Scientist: The target is the crossover junction endodeoxyribonuclease RuvC from Myxococcia.

Target sequence: MADTLVLGIDPGSHRLGYGLVIRKGNKYIHVAHGMIKAPSTALLPERLRVIAEGLEAVLAAHKPGVVALEQAFVSRDPHAALVIGHARGVAMLLAARAGLTVVEYPPAVVKRSVTGNGRAEKSQVGAMIQRMLGLAEPAQEDAADALAVAITHANATGLAALLKRA

Starting minibinder sequence: MTKKEQIEKLMVLLREYQKYKKMFDDKDDEYYNKNGGNPKKKDPEIKEILMDLYIEKIELRFEAIDAAEELLDDDQ

Computed backbone of the complex, before any changes:
Amino acid sequence: MADTLVLGIDPGSHRLGYGLVIRKGNKYIHVAHGMIKAPSTALLPERLRVIAEGLEAVLAAHKPGVVALEQAFVSRDPHAALVIGHARGVAMLLAARAGLTVVEYPPAVVKRSVTGNGRAEKSQVGAMIQRMLGLAEPAQEDAADALAVAITHANATGLAALLKRA
Amino acid sequence: MTKKEQIEKLMVLLREYQKYKKMFDDKDDEYYNKNGGNPKKKDPEIKEILMDLYIEKIELRFEAIDAAEELLDDDQ
Repeated sequence: MADTLVLGIDPGSHRLGYGLVIRKGNKYIHVAHGMIKAPSTALLPERLRVIAEGLEAVLAAHKPGVVALEQAFVSRDPHAALVIGHARGVAMLLAARAGLTVVEYPPAVVKRSVTGNGRAEKSQVGAMIQRMLGLAEPAQEDAADALAVAITHANATGLAALLKRA
Repeated sequence: MTKKEQIEKLMVLLREYQKYKKMFDDKDDEYYNKNGGNPKKKDPEIKEILMDLYIEKIELRFEAIDAAEELLDDDQ
């Protein structure tokens, strides 16, 4: 019940980070993490195909119970935001095809959930993930961001489930 | 376990959670420093303490949530 495997995704058309975490008791269990890289010279449709195939493989290999995404930041560059939106759309479509719920978290919530402080430096987020999950080596940046989102959902689910029962 | 024992377990966990929350909040304020300190001169030792305190706080939070769920498991 509380042991739901969470797939966190850090979407991007050039690189998509993924992280798989399950909460057992009072601890997080690391299952897997990685990054799917599209060829840098490929056009967007081809990059999305490569990203989708890689994410399909992750879904097939691990069969998570839920997908967690970080909410997109759209206020800086409208073109970059649209490109990121395409990768998010692929991730959402694949989750839906697999029958999985998609949940989203704002970036500040993700930082606060992992470090206790929304002002935390990026290096602090990575260090905390390594410690929480007992990783021998720091995770690659995109994968670390994906793990952070997965941990954020794992933090949230216990309380949400309790409140529904009340 | 009786309901009284379950409540006592939950209360212990909540008190421990509040203890670690206060310890974390105090160290977090020192490290990130809303009172005029400078994050550019960050102390690695305090950073390590913050990580340990936060993890303990989270673990206590999970334990308290699980204890509360046990109280709600009274379908009999």

Colleague: All structures and binding outcomes here are computational predictions, not measurements.

Scientist: If you tried I58N and E63D in the binder, what outcome would you anticipate?

Colleague: A large predicted decline from the starting design, our reference. In its second helix, I58 rests against target Y28 and E63 hydrogen-bonds to target N26. The variant has no reliable placement, so neither substitution can be singled out.

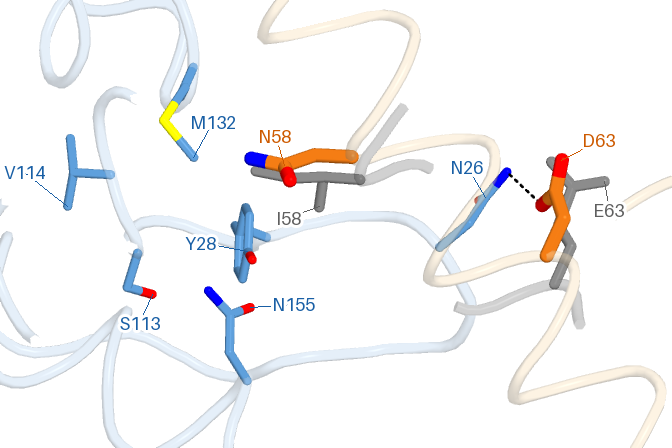
I58N and E63D near target N26, Y28 and M132, with old side chains gray, new ones orange and target residues blue. Here and below, any dashes link polar atoms that lie close in one sampled model; the text follows the consensus of the predictions, so the two can differ.

Scientist: Would D28S with I58N be a step backward?

Colleague: Yes, predicted binding worsens. In the first helix, S28 loses the aspartate's hydrogen bond to target N117. N58 trades nonpolar contact with target Y28 for a hydrogen bond, possibly a poor exchange, though the effects aren't separated.

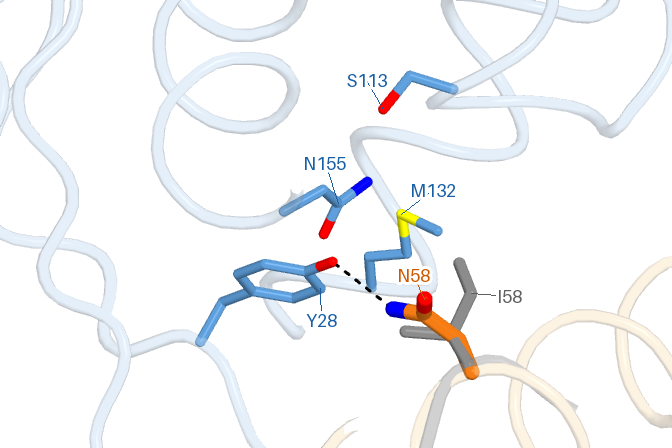
I58N among target Y28, S113, M132 and N155.

Scientist: What do E48V, F62E and D66L do to affinity?

Colleague: They lower predicted affinity sharply, leaving the pose uncertain. Binder E48 and D66 form salt bridges with target R131 and R23, which nonpolar replacements cannot make. F62 lies against target R23, N26, Y28 and N155, where glutamate would offer less surface.

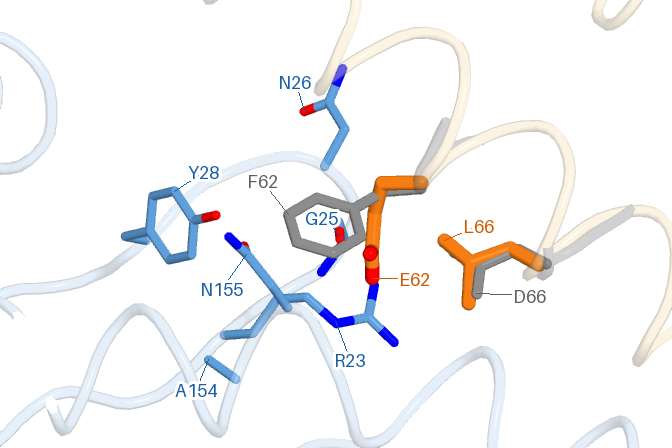
F62E and D66L overlaid on the reference pose, near target R23, N26, Y28 and N155.

Scientist: Would you expect D52W and L72W to destabilise the complex?

Colleague: Yes, likely severely, and no dependable pose emerges. Binder D52 pairs with target R131, while L72 touches target L162 and R165. Tryptophan removes the charge at the first site and may crowd the second.

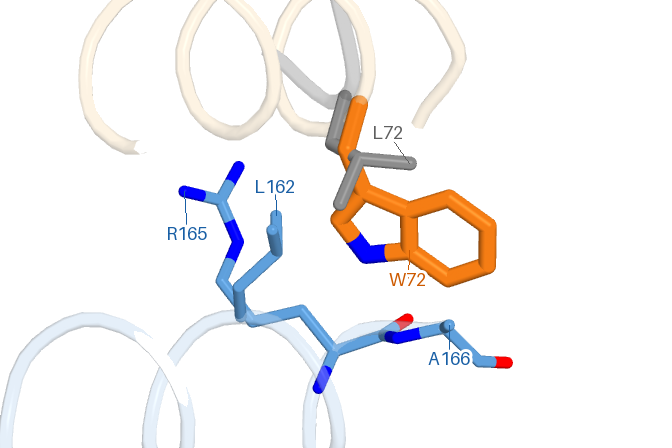
L72W overlaid on the reference pose, beside target L162, R165 and A166.

Scientist: Do M51L and D73E do anything to binding at all?

Colleague: Yes, they weaken it greatly in the prediction. Binder M51 nestles against target A127, M128 and R131, and D73 pairs with target R165. Branched leucine may fit less well than flexible methionine, but without a trustworthy pose, the size of the loss is unexplained.

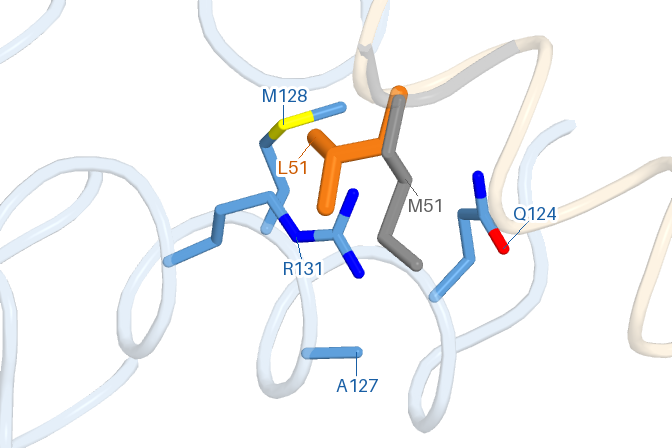
M51L overlaid on the reference pose, among target Q124, A127, M128 and R131.

Scientist: What is the expected outcome of F24L, K47R and F62I?

Colleague: Probably much diminished binding, with no settled placement. Binder F24 covers target G116, K47 grazes target Q124, and F62 sits by target N26 and Y28. Losing two flat aromatic faces could spoil the fit.

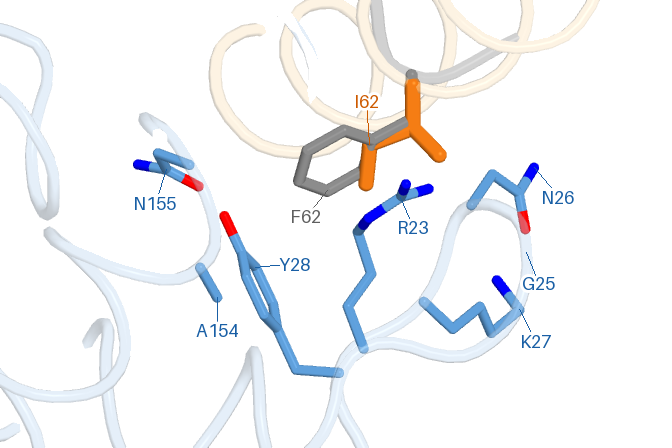
F62I overlaid on the reference pose, near target R23, N26, Y28 and N155.

Scientist: What would you anticipate from D28A, K42R and R61F?

Colleague: A predicted improvement, making this the new reference. Binder loop residue 42, previously without a steady partner, now forms a salt bridge with target E121. F61 exchanges arginine's hydrogen bond to the target N155 backbone for nonpolar contact with target L159, and binder I65 gains target L162.

These gains may outweigh the losses, though no substitution earns sole credit. A28 only brushes target N117, binder I58 and F62 leave target Y28, and D66 loses its salt bridge to target R23.

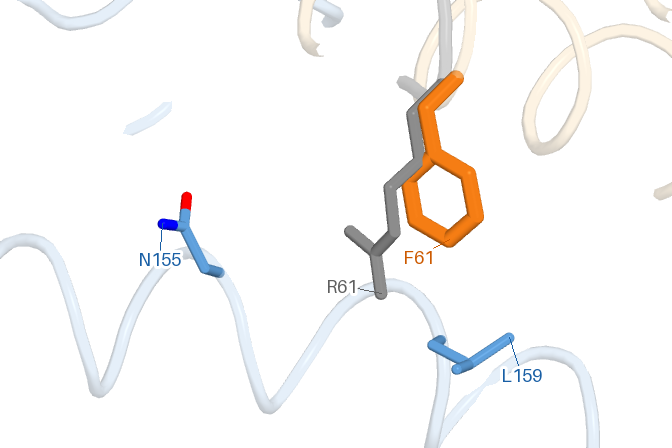
R61F beside target N155 and L159.

Scientist: Would Y32N and D52R be a step backward?

Colleague: Yes, predicted binding worsens greatly and the pose becomes unclear. Binder Y32 lies along target N117, R119 and A120 and hydrogen-bonds to Q124, a span asparagine is probably too short for. D52R puts a positive charge where aspartate paired with target R131, inviting repulsion.

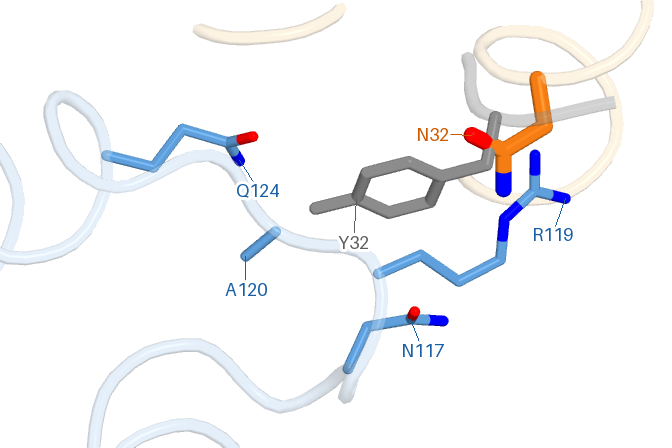
Y32N overlaid on the reference pose, near target N117, R119, A120 and Q124.

Scientist: What do I46T and E63D do to affinity?

Colleague: They raise predicted affinity, and both join the reference. The contacts don't explain why: binder position 46 has no steady partner before or after, and D63 keeps glutamate's hydrogen bond and contact with target N26. This hints that I58N was the liability in the first design, although the background differs.

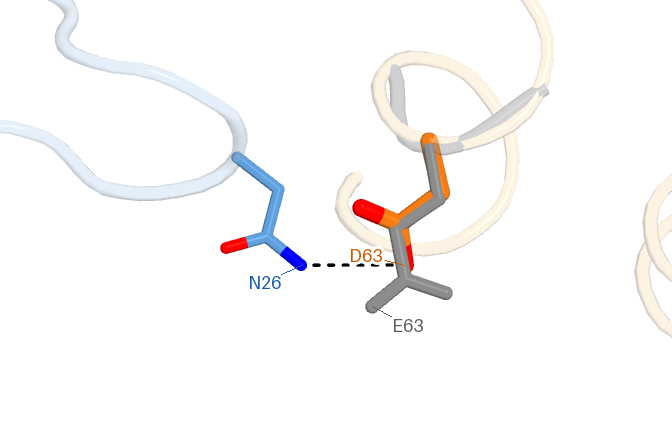
E63D beside target N26.

Scientist: Would you expect E59N and F62H to destabilise the complex?

Colleague: Yes, likely by a lot. Binder N59 still touches target N26 but loses the salt bridge to K27. H62 keeps phenylalanine's contacts and adds hydrogen bonds to target R23, Y28 and N155. Those may not repay the lost charge pair or the cost of stripping water from a more polar ring.

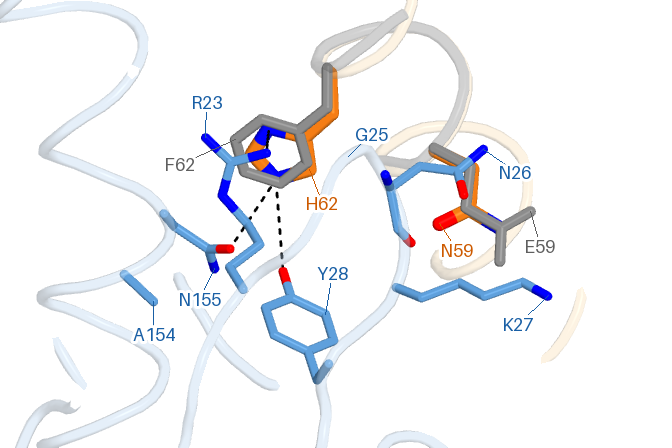
F62H and E59N near target R23, N26, K27, Y28 and N155.

Scientist: Do E48S, F61Y and E69F do anything to binding?

Colleague: Yes, they weaken predicted binding greatly, and no convincing pose remains. In the reference, E48 pairs with target R131, F61 contacts target L159, and E69 touches target L162. This design alone can't apportion the loss.

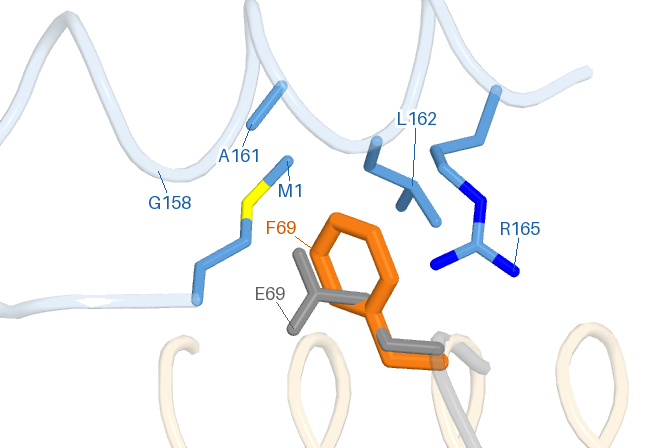
E69F near target G158, A161, L162 and R165.

Scientist: What is the expected outcome of just E48S and E69F?

Colleague: Probably unchanged binding, so the reference stays. Binder S48 loses the salt bridge but keeps a backbone hydrogen bond to target R131, while F69 spreads across target A161, L162 and R165. These effects may cancel. The comparison implicates F61Y in the previous design, perhaps because its hydroxyl is poorly accommodated near nonpolar target L159.

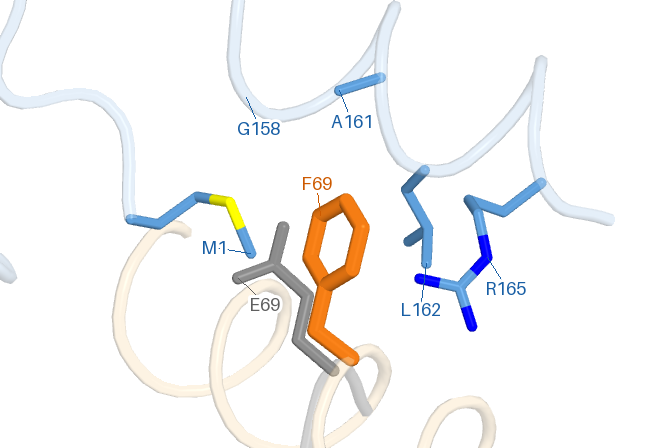
E69F beside target A161, L162 and R165.

Scientist: What would you anticipate from Y31N and L72Y?

Colleague: A steep predicted decline, with the placement in doubt. Binder Y31 only skims target E121 and Q124, and L72 leans on target R165. Both designs with an aromatic at 72 fare badly, suggesting limited room, but each carries another substitution.

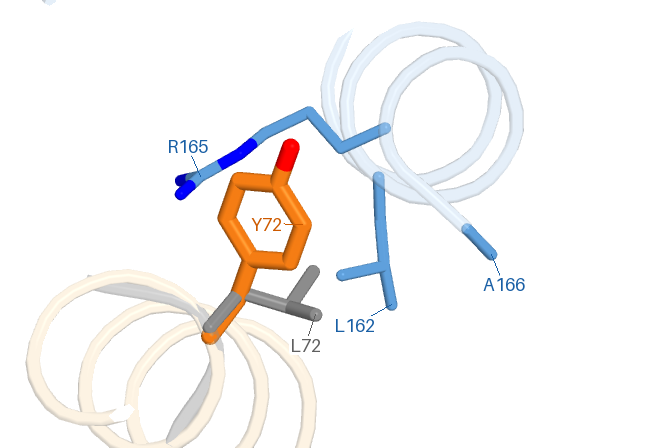
L72Y overlaid on the reference pose, beside target L162, R165 and A166.

Scientist: Would D52E and I65Q be a step backward?

Colleague: Yes, a large one in predicted binding, without a credible pose. Binder I65 covers target G158, L159 and L162, a nonpolar patch that seems ill suited to glutamine. E52 retains its charge, but extra length could disturb the pairing with target R131.

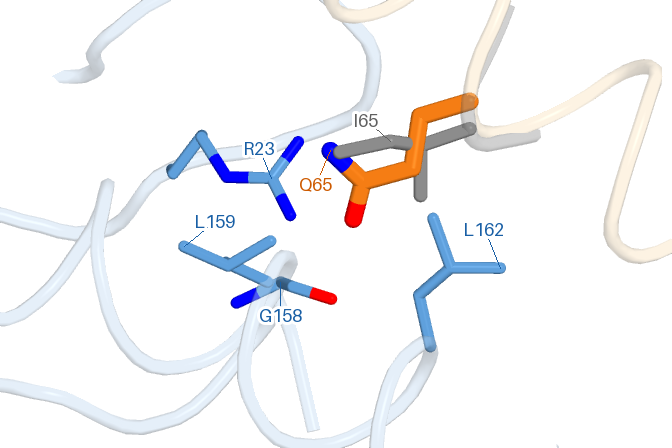
I65Q near target G158, L159 and L162.

Scientist: What do E59H, F62Y and I65W do to affinity?

Colleague: They lower it markedly in the prediction. Binder H59 keeps contact with target N26 but loses the K27 salt bridge. Y62 still touches target R23 and N26 and now hydrogen-bonds to N155. W65 keeps target G158 and L162 but loses L159. Binder F61 and A68 also lose target L159 and L162, respectively, suggesting that added bulk pushes the helices apart.

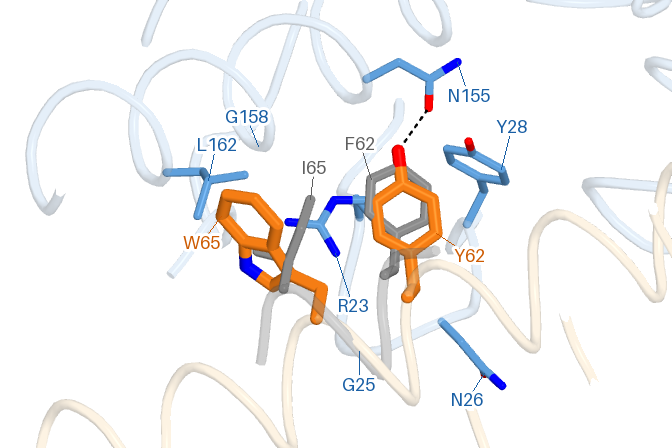
F62Y and I65W near target R23, N26, N155, G158 and L162.

Scientist: Which design is best overall?

Colleague: The one carrying D28A, K42R, I46T, R61F and E63D, with a confidently modelled interface and better predicted binding than the start.

Its sequence: MTKKEQIEKLMVLLREYQKYKKMFDDKADEYYNKNGGNPKKRDPETKEILMDLYIEKIELFFDAIDAAEELLDDDQ

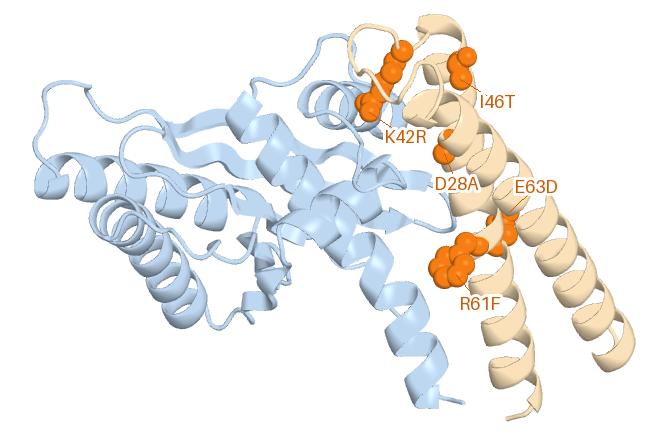
The whole final complex, with the target pale blue, the binder pale orange and side chains that differ from the start as orange spheres.

Scientist: What does this target want from a binder?

Colleague: The predictions favor a largely nonpolar face on the second helix: M51 and I55 against target M128 and R131, F61 and I65 against target L159, and A68 and L72 toward target L162 and R165. Binder Y54, never varied, hydrogen-bonds to the target R112 and S113 backbone. Aromatics F24 and Y32 cover the target loop from G116 to A120, and F62 sits by target N26.

Around these, they favor complementary charges: binder D52 with target R131, E59 with K27, D73 with R165, and R42 with E121. Binder E48's salt bridge appears dispensable, at least alongside E69F.

They disfavor asparagine at binder position 58, tyrosine at 61, replacing F62, polar or bulky residues at 65, and aromatics at 72. These cautions mostly rest on combined substitutions, so individual effects remain uncertain.